Side-chain substitutions in a minibinder against a prevent-host-death family protein

The target was a prevent-host-death family protein from Micromonosporaceae.

Target sequence: MDVANFSDLVNKPRETLAGLTGARATAVRLHRRGGDADLMLTTAERYERDQVVVAAAARLLAELLRDVDALTGAQLRRVLQAVFAWSAFLDDEDLREFAGELTDTVRAAAELDNLAPVTTVIAAWRHSAEISADPELVKILTQPADDHGVIAAPDAA

Starting minibinder, 64 residues: MTERQLGILAAYFERDARNEYREIKRNGATEGAEERYDAYSEAYELVREQLKGKPVNFPYKLKR

Predicted structure:
């Protein structure tokens, strides 16, 4: 991906935009001073083409999960684990909660043309799955402890 | 506090917040359950933010 300063767009536009003409380079990242967010510059045609793909993918996902309550636990797990391998560490109840929130969020995001909430939902559930995936944490959570937050001795003794 | 100790605290808070969430979803809001959920989920988010250096949401969102 090509990266340029925003001022490069003003001062040397042909050179700055050269990355938009290659088949492999679809965008130029523009860095702005003062801690402002970077911008992404692309052609209108590529933006519109990418929007078609994003919209189709969002609608497909929403249709696959339309009646999440009607899916068996096995069907739901097969679908979600194919996309999110870490969801193997969610129990069946949590997996259904994740699926429901994901479905609701994808639907809302598609209507608002803003996918950021979807990434937030995915990250939050991945962190929960990471706890379940840590056998030492699971062991600690399932053993008695005398006081809160103190690391208990391993129960191997 | 060590990174490992913070991870253990996050796991405790996640468990407790999840249990309150599940109770509310299964049985409706009982006295104090939403307040405990808020306390545990906020504690989880504070500990995780310290671990990750950026905000981390608690996944089990209670709708109100």
């Amino acid at each position: 991906m090509d990266v340029a300063n925003f001022s490069d767009l003003v001062n040397k536009p042909r050179e700055t935009l050269a990355g938009l003409t290659g088949a492999r380079a679809t965008a130029v990242r523009l860095h702005r001073r003062g801690g402002d967010a970077d911008l992404m510059l692309t052609t209108a045609e590529r933006y519109e083409r990418d929007q078609v793909v994003v919209a189709a993918a969002a609608r497909l996902l929403a249709e696959l999960l339309r009646d999440v309550d009607a899916l068996t636990g096995a069907q739901l797990r097969r679908v979600l684990q194919a996309v999110f391998a870490w969801s193997a560490f969610l129990d069946d109840e949590d997996l259904r909660e994740f699926a429901g929130e994901l479905t609701d969020t994808v639907r809302a995001a598609a209507e608002l043309d803003n996918l950021a909430p979807v990434t937030t939902v995915i990250a939050a559930w991945r962190h929960s799955a990471e706890i379940s995936a840590d056998p030492e944490l699971v062991k600690i959570l399932t053993q008695p402890a005398d006081d809160h937050g103190v690391i208990a001795a391993p129960d191997a003794a | 506090m060590t990174e490992r100790q913070l991870g253990i605290l996050a796991a405790y808070f996640e468990r407790d917040a999840r249990n309150e969430y599940r109770e509310i979803k299964r049985n409706g809001a009982t006295e104090g359950a939403e307040e405990r959920y808020d306390a545990y989920s906020e504690a989880y988010e504070l500990v995780r933010e310290q671990l990750k250096g950026k905000p981390v949401n608690f996944p089990y969102k209670l709708k109100r």

The site was mostly helical. It included an acidic patch (target D91, E93, D94 and E97), a middle stretch (A124, W125, H127 and S128) and a nonpolar surface (I131, L137, I140 and L141), with I151 in a loop beyond. The binder met it with two helices and a C-terminal loop. All structures and outcomes here were computed rather than measured, so real binding may differ. Every substitution was in the binder, and each mutant was built on and compared with the running best, initially the starting design.

1. Y12M/P59L was predicted to weaken binding greatly. In the starting design, Y12 in binder helix 1 lay against target I140 and L141, while P59 in the binder loop rested on target A124 and W125. The mutant could not be placed reliably on the target. Both new side chains were nonpolar, which suggested that shape or backbone rigidity mattered, but the two effects could not be separated.

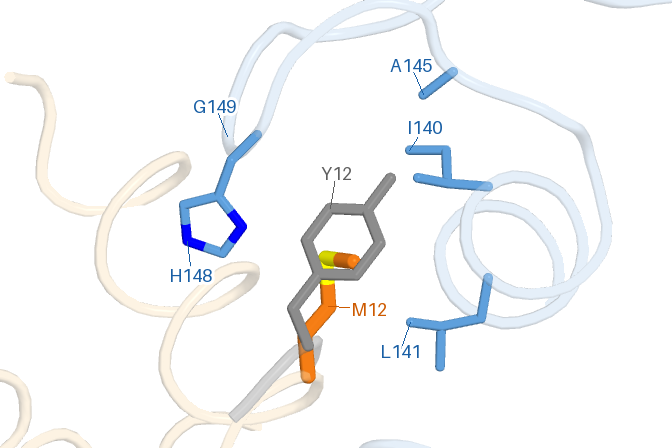
Y12M laid onto the earlier pose, with the old side chain gray, the new one orange, and target I140, L141, A145, H148 and G149 blue. Here and below, any dashes link polar atoms that lie close in one sampled model; some don't hold up in repeat predictions, and the text doesn't count them.

2. Y12K/P59V was also predicted to diminish binding sharply, and gave no dependable pose. Lysine may have brought a charge too close to target I140 and L141, or valine may have loosened a loop that proline had held against target A124 and W125. Either could have been responsible, and the starting design remained the running best.

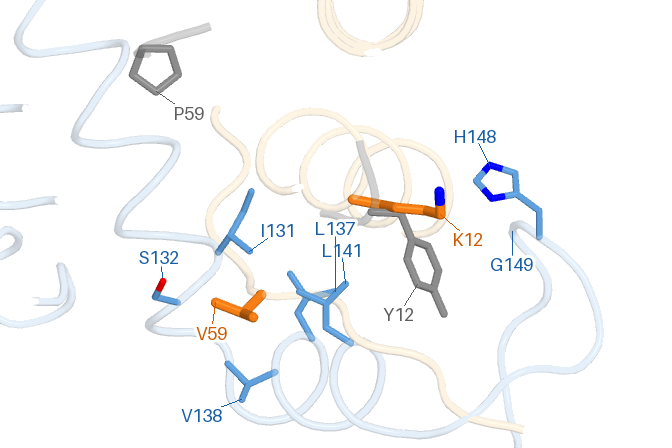
Y12K/P59V laid onto the earlier pose, with target residues including I131, S132, L137 and L141.

3. Y60L was predicted to strengthen binding and became the running best. The loop tyrosine had hydrogen-bonded to target D94 and lain against D94 and W125. Leucine kept the W125 contact and met target E97. Binder R18 now formed a salt bridge with target D94, so the smaller side chain may have freed that carboxylate for a charged partner. Binder P59 also reached target S128, while binder R4 and N57 lost contact with target E136 and T120, respectively.

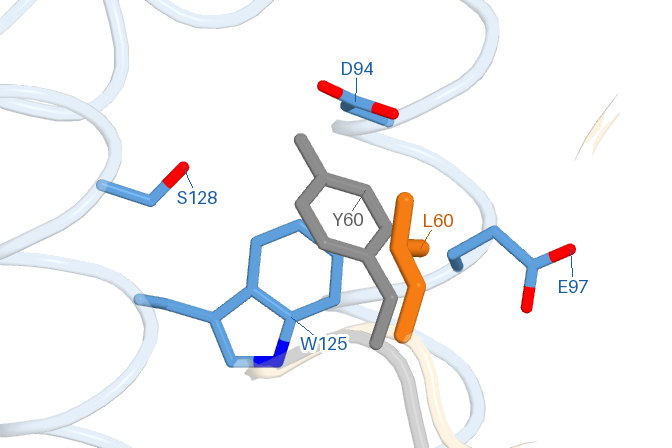
Y60L with target D94, E97, W125 and S128.

4. G7K was predicted to boost binding and was carried forward. Like the glycine, the lysine only grazed target L137, so direct contact did not explain the gain. The salt bridge from binder R4 to target E136 returned, while that from binder K25 to target E97 was lost. Replacing a flexible glycine may have steadied helix 1.

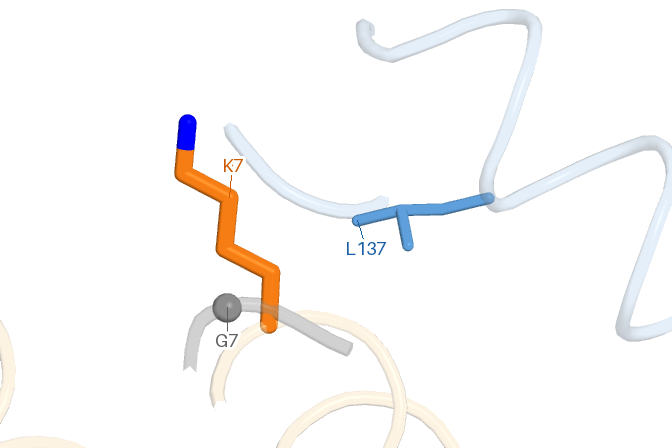
G7K with target L137.

5. With Q5E, binding was predicted to strengthen again, and the substitution was kept. The glutamine, early in helix 1, had made no lasting contact, whereas the glutamate lay against target I151. This may have helped engage the target's loop, though contact with a nonpolar residue did not explain why a negative charge was preferred.

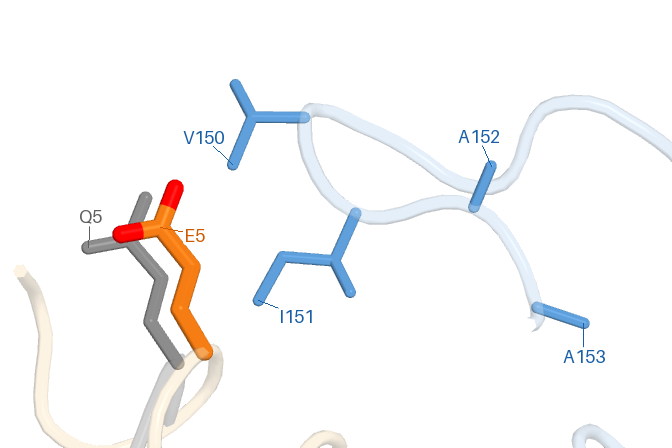
Q5E with target V150, I151, A152 and A153.

6. R22K/N57R was predicted to weaken binding and was dropped. R22 in binder helix 1 had formed salt bridges with target D91, E93 and D94, but lysine reached only E93. In the binder loop, N57 had skimmed target T120 and A124; arginine settled against them and paired with target E101. Arginine's broad guanidinium group can engage neighboring carboxylates together, and losing that at position 22 plausibly outweighed the new loop contacts, although neither substitution was tested alone.

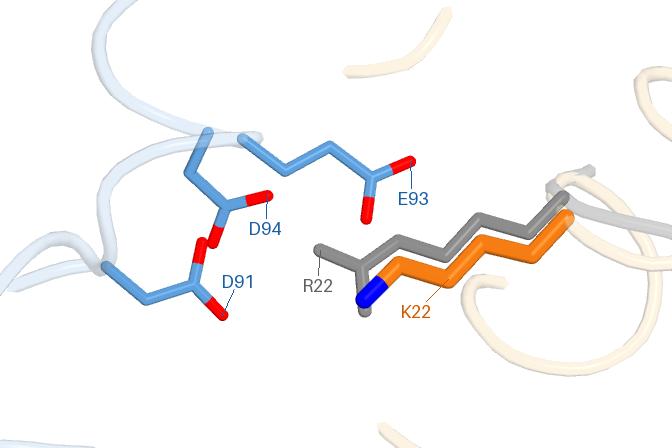
R22K with target D91, E93 and D94.

7. P59D was predicted to diminish binding severely and was not kept. Proline had sat on target A124 and W125, and without it no reliable complex emerged. A change at this loop position was therefore sufficient for a large loss. Aspartate probably added flexibility and put a charge on a nonpolar surface. The earlier leucine and valine mutants fitted a need for proline itself, though both had also altered binder Y12.

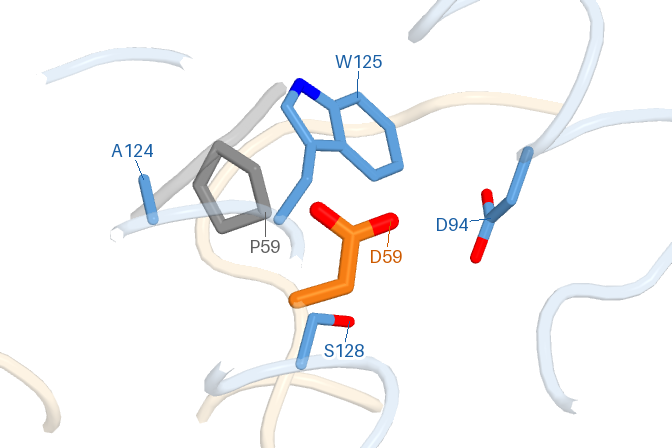
P59D laid onto the earlier pose, with target D94, A124, W125 and S128.

8. For L60N, the prediction was much weaker binding, and the running best stood. Leucine had contacted target E97 and W125, whereas the mutant had no trustworthy placement. Tyrosine and leucine had both offered W125 a sizable nonpolar surface, which a small polar amide presumably could not supply.

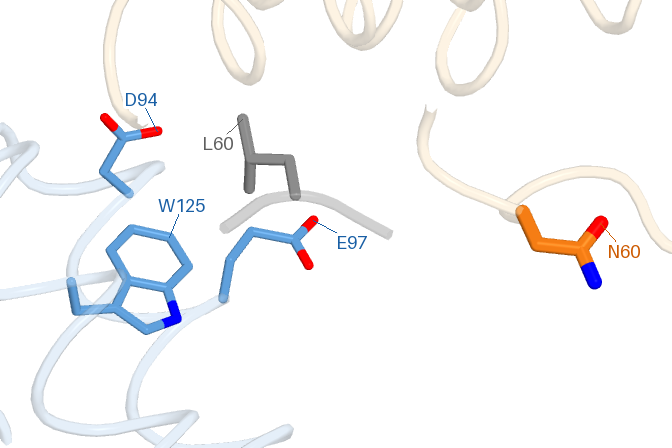
L60N laid onto the earlier pose, with target D94, E97 and W125.

9. I8S left predicted binding about the same and was not adopted. The isoleucine in helix 1 had rested on target I140, while serine only brushed L137 and I140. This hydrophobic contact appeared to contribute little, unlike those made by the binder loop.

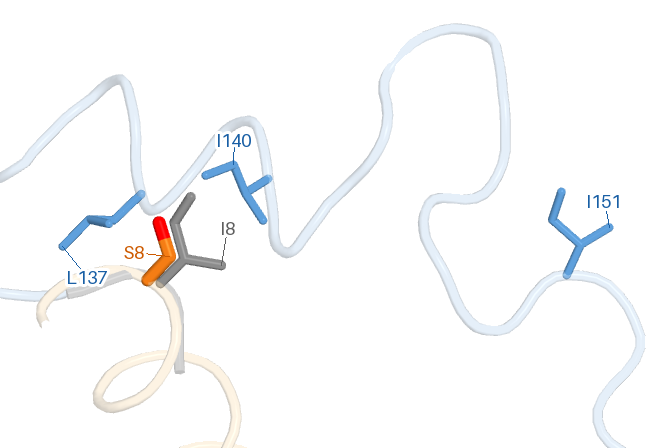
I8S with target L137, I140 and I151.

10. A11G was predicted to weaken binding and was discarded. The alanine methyl group in helix 1 had fitted against target L137 and L141; glycine made only marginal contact with target I131 and L141. Binder Y12 also lost target I140. New contacts from binder K7 to target L137 and from binder R15 to the target L141 backbone evidently did not compensate. Poorer packing, a less stable helix or both could have accounted for the loss.

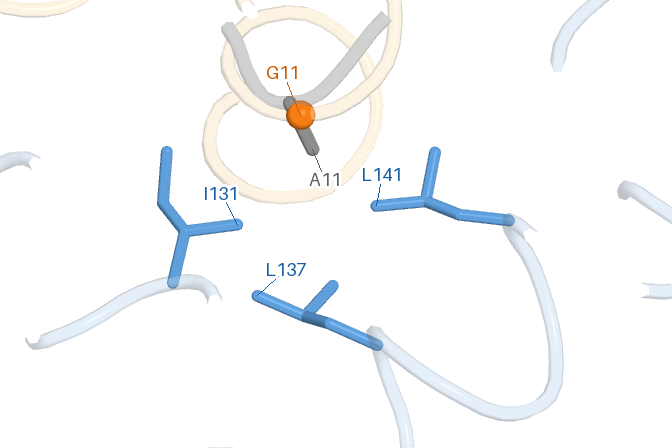
A11G with target I131, L137 and L141.

11. E14Y/R48M was predicted to boost binding and became the running best. In helix 1, E14 had hydrogen-bonded to target S128 and lain against S128 and I131. Tyrosine kept that packing, extended it to target L141 and hydrogen-bonded to target D94. In helix 2, methionine replaced the arginine's hydrogen bond to the target H127 backbone with packing against that residue. The binder shifted, bringing its K7, A11 and R18 to target L137, I140 and D91, respectively, while its I8 left target I140 and its A11 and Y12 left L141. Less charged side chains may have suited this partly nonpolar region, but neither substitution could be credited alone.

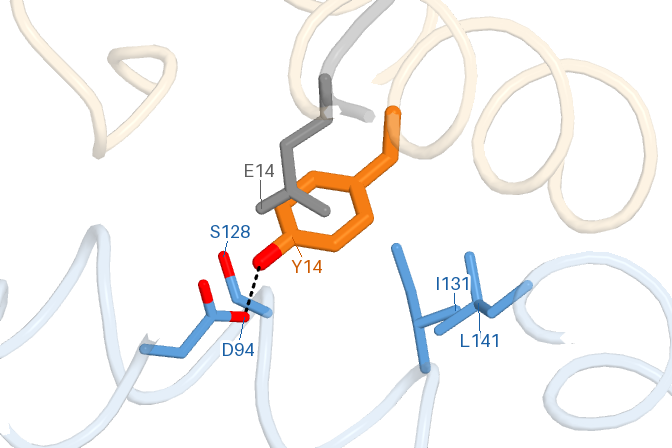
E14Y with target D94, S128, I131 and L141.

12. A10L made little difference to predicted binding and was not retained. The alanine in helix 1 had scarcely reached target I131, and leucine made full contact with it. The added packing brought no clear benefit, perhaps because binder Y14 and Y44 already covered that residue.

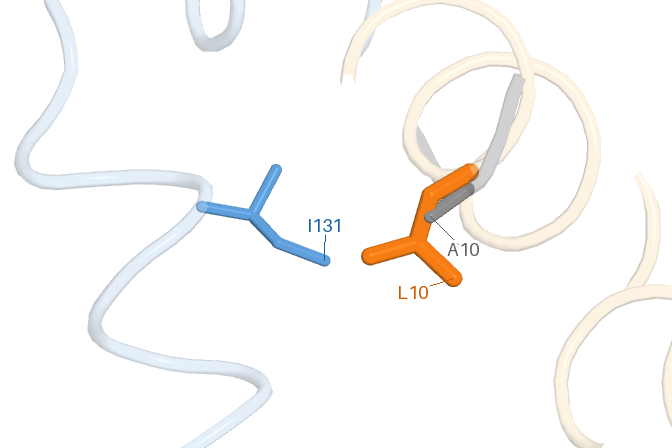
A10L with target I131.

13. After R26K, predicted binding was essentially unchanged, and arginine stayed. R26, at the end of binder helix 1, had formed a salt bridge with target E93, whereas lysine found no stable partner. The bridge seemed dispensable, possibly because binder R22 also engaged E93.

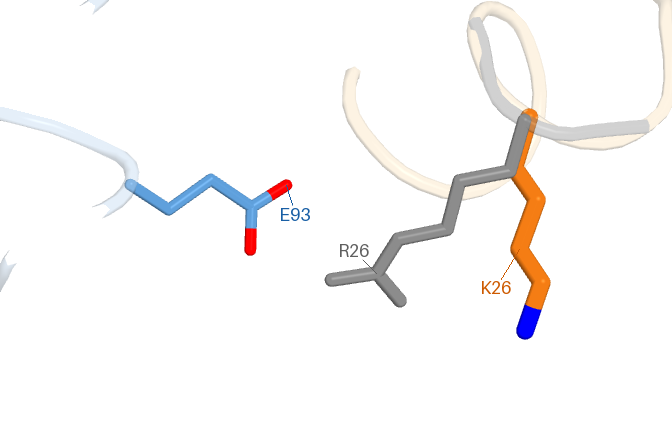
R26K with target E93.

14. Y14F was predicted neither to strengthen nor to weaken binding appreciably, so tyrosine remained. Removing the hydroxyl cost the hydrogen bond to target D94, and contact with target I131 lapsed, but the ring still lay against target S128 and L141. That hydrogen bond was thus unlikely to have been the main source of the gain in mutant 11.

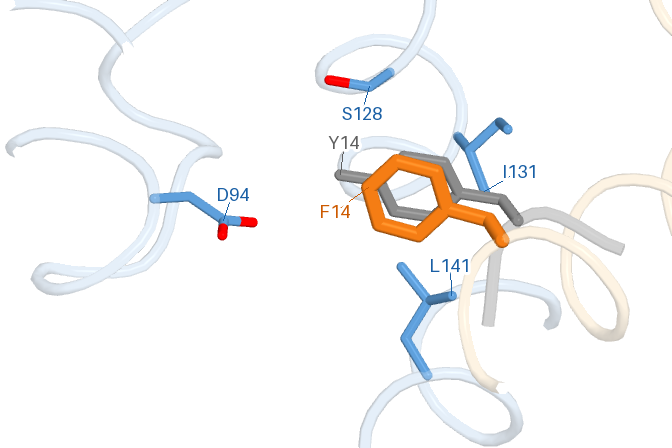
Y14F with target D94, S128, I131 and L141.

15. I8R had no clear effect on predicted binding and was not carried forward. By this stage the isoleucine only skimmed target L137 and I140. Arginine lay along I140 and formed a salt bridge with target E136, a pairing that may have been too exposed to water to add much. Together with I8S, this marked position 8 as tolerant of both size and polarity.

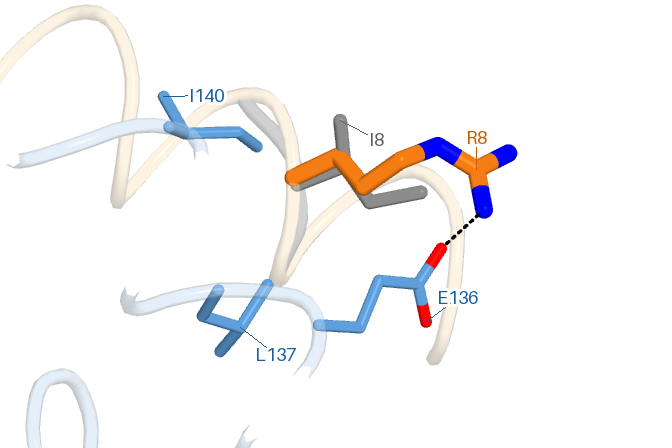
I8R with target E136, L137 and I140.

16. Y12F/Y14Q was predicted to bind about as well as the running best and did not replace it. Binder Y12 had contacted target I140, and phenylalanine spread onto L141, A153 and P154 as well. Glutamine at position 14 gave up target D94 and L141, stayed against S128 and I131, and hydrogen-bonded to S132 and to the side chain and backbone of S128. The pose shifted, and binder R18 lost its salt bridge with target D91. An aromatic ring at position 14 was not essential in this setting, although one substitution might have offset the other.

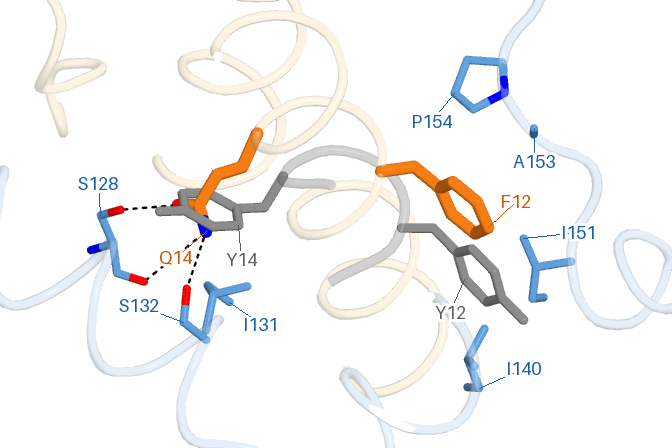
Y12F/Y14Q with target S128, I131, S132, I140, I151, A153 and P154.

The best design overall was mutant 11, which carried Q5E/G7K/E14Y/R48M/Y60L and was predicted to bind far more strongly than the starting design, with a confidently modelled interface.

Final sequence: MTERELKILAAYFYRDARNEYREIKRNGATEGAEERYDAYSEAYELVMEQLKGKPVNFPLKLKR

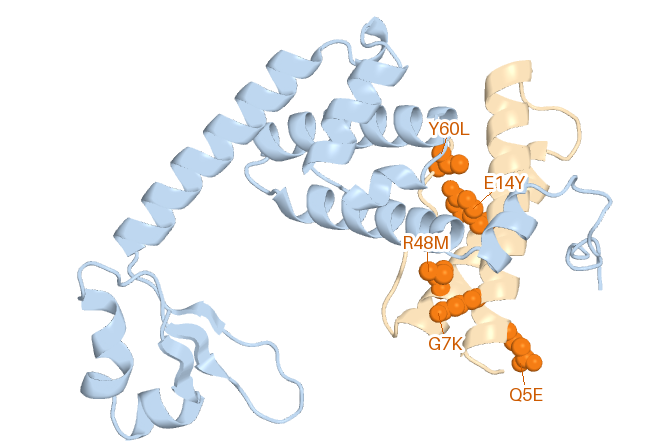
The whole final complex, with the target pale blue, the binder pale orange and the side chains that differ from the start as orange spheres.

The predictions favored a binder loop held against target W125, with proline at position 59 and a hydrophobic side chain at 60, where leucine did better than tyrosine. Facing the target's acidic patch, the favored design had arginines at binder positions 18 and 22, though the evidence for R22 came from a double mutant and R18 was never varied.

Along the target's nonpolar surface, the predictions favored alanine over glycine at binder position 11 and lysine over glycine at 7, consistent with a need for a firm helix 1. They also favored glutamate at 5, and tyrosine at 14 together with methionine at 48. Phenylalanine served about equally at 14, as did glutamine when paired with F12. The substitutions tried at binder positions 8, 10 and 26 mattered little, even when they added contacts. The changes to avoid, by these predictions, were replacing P59, putting a small polar residue at 60, introducing glycine on the contact face of helix 1, and probably trading R22 for lysine.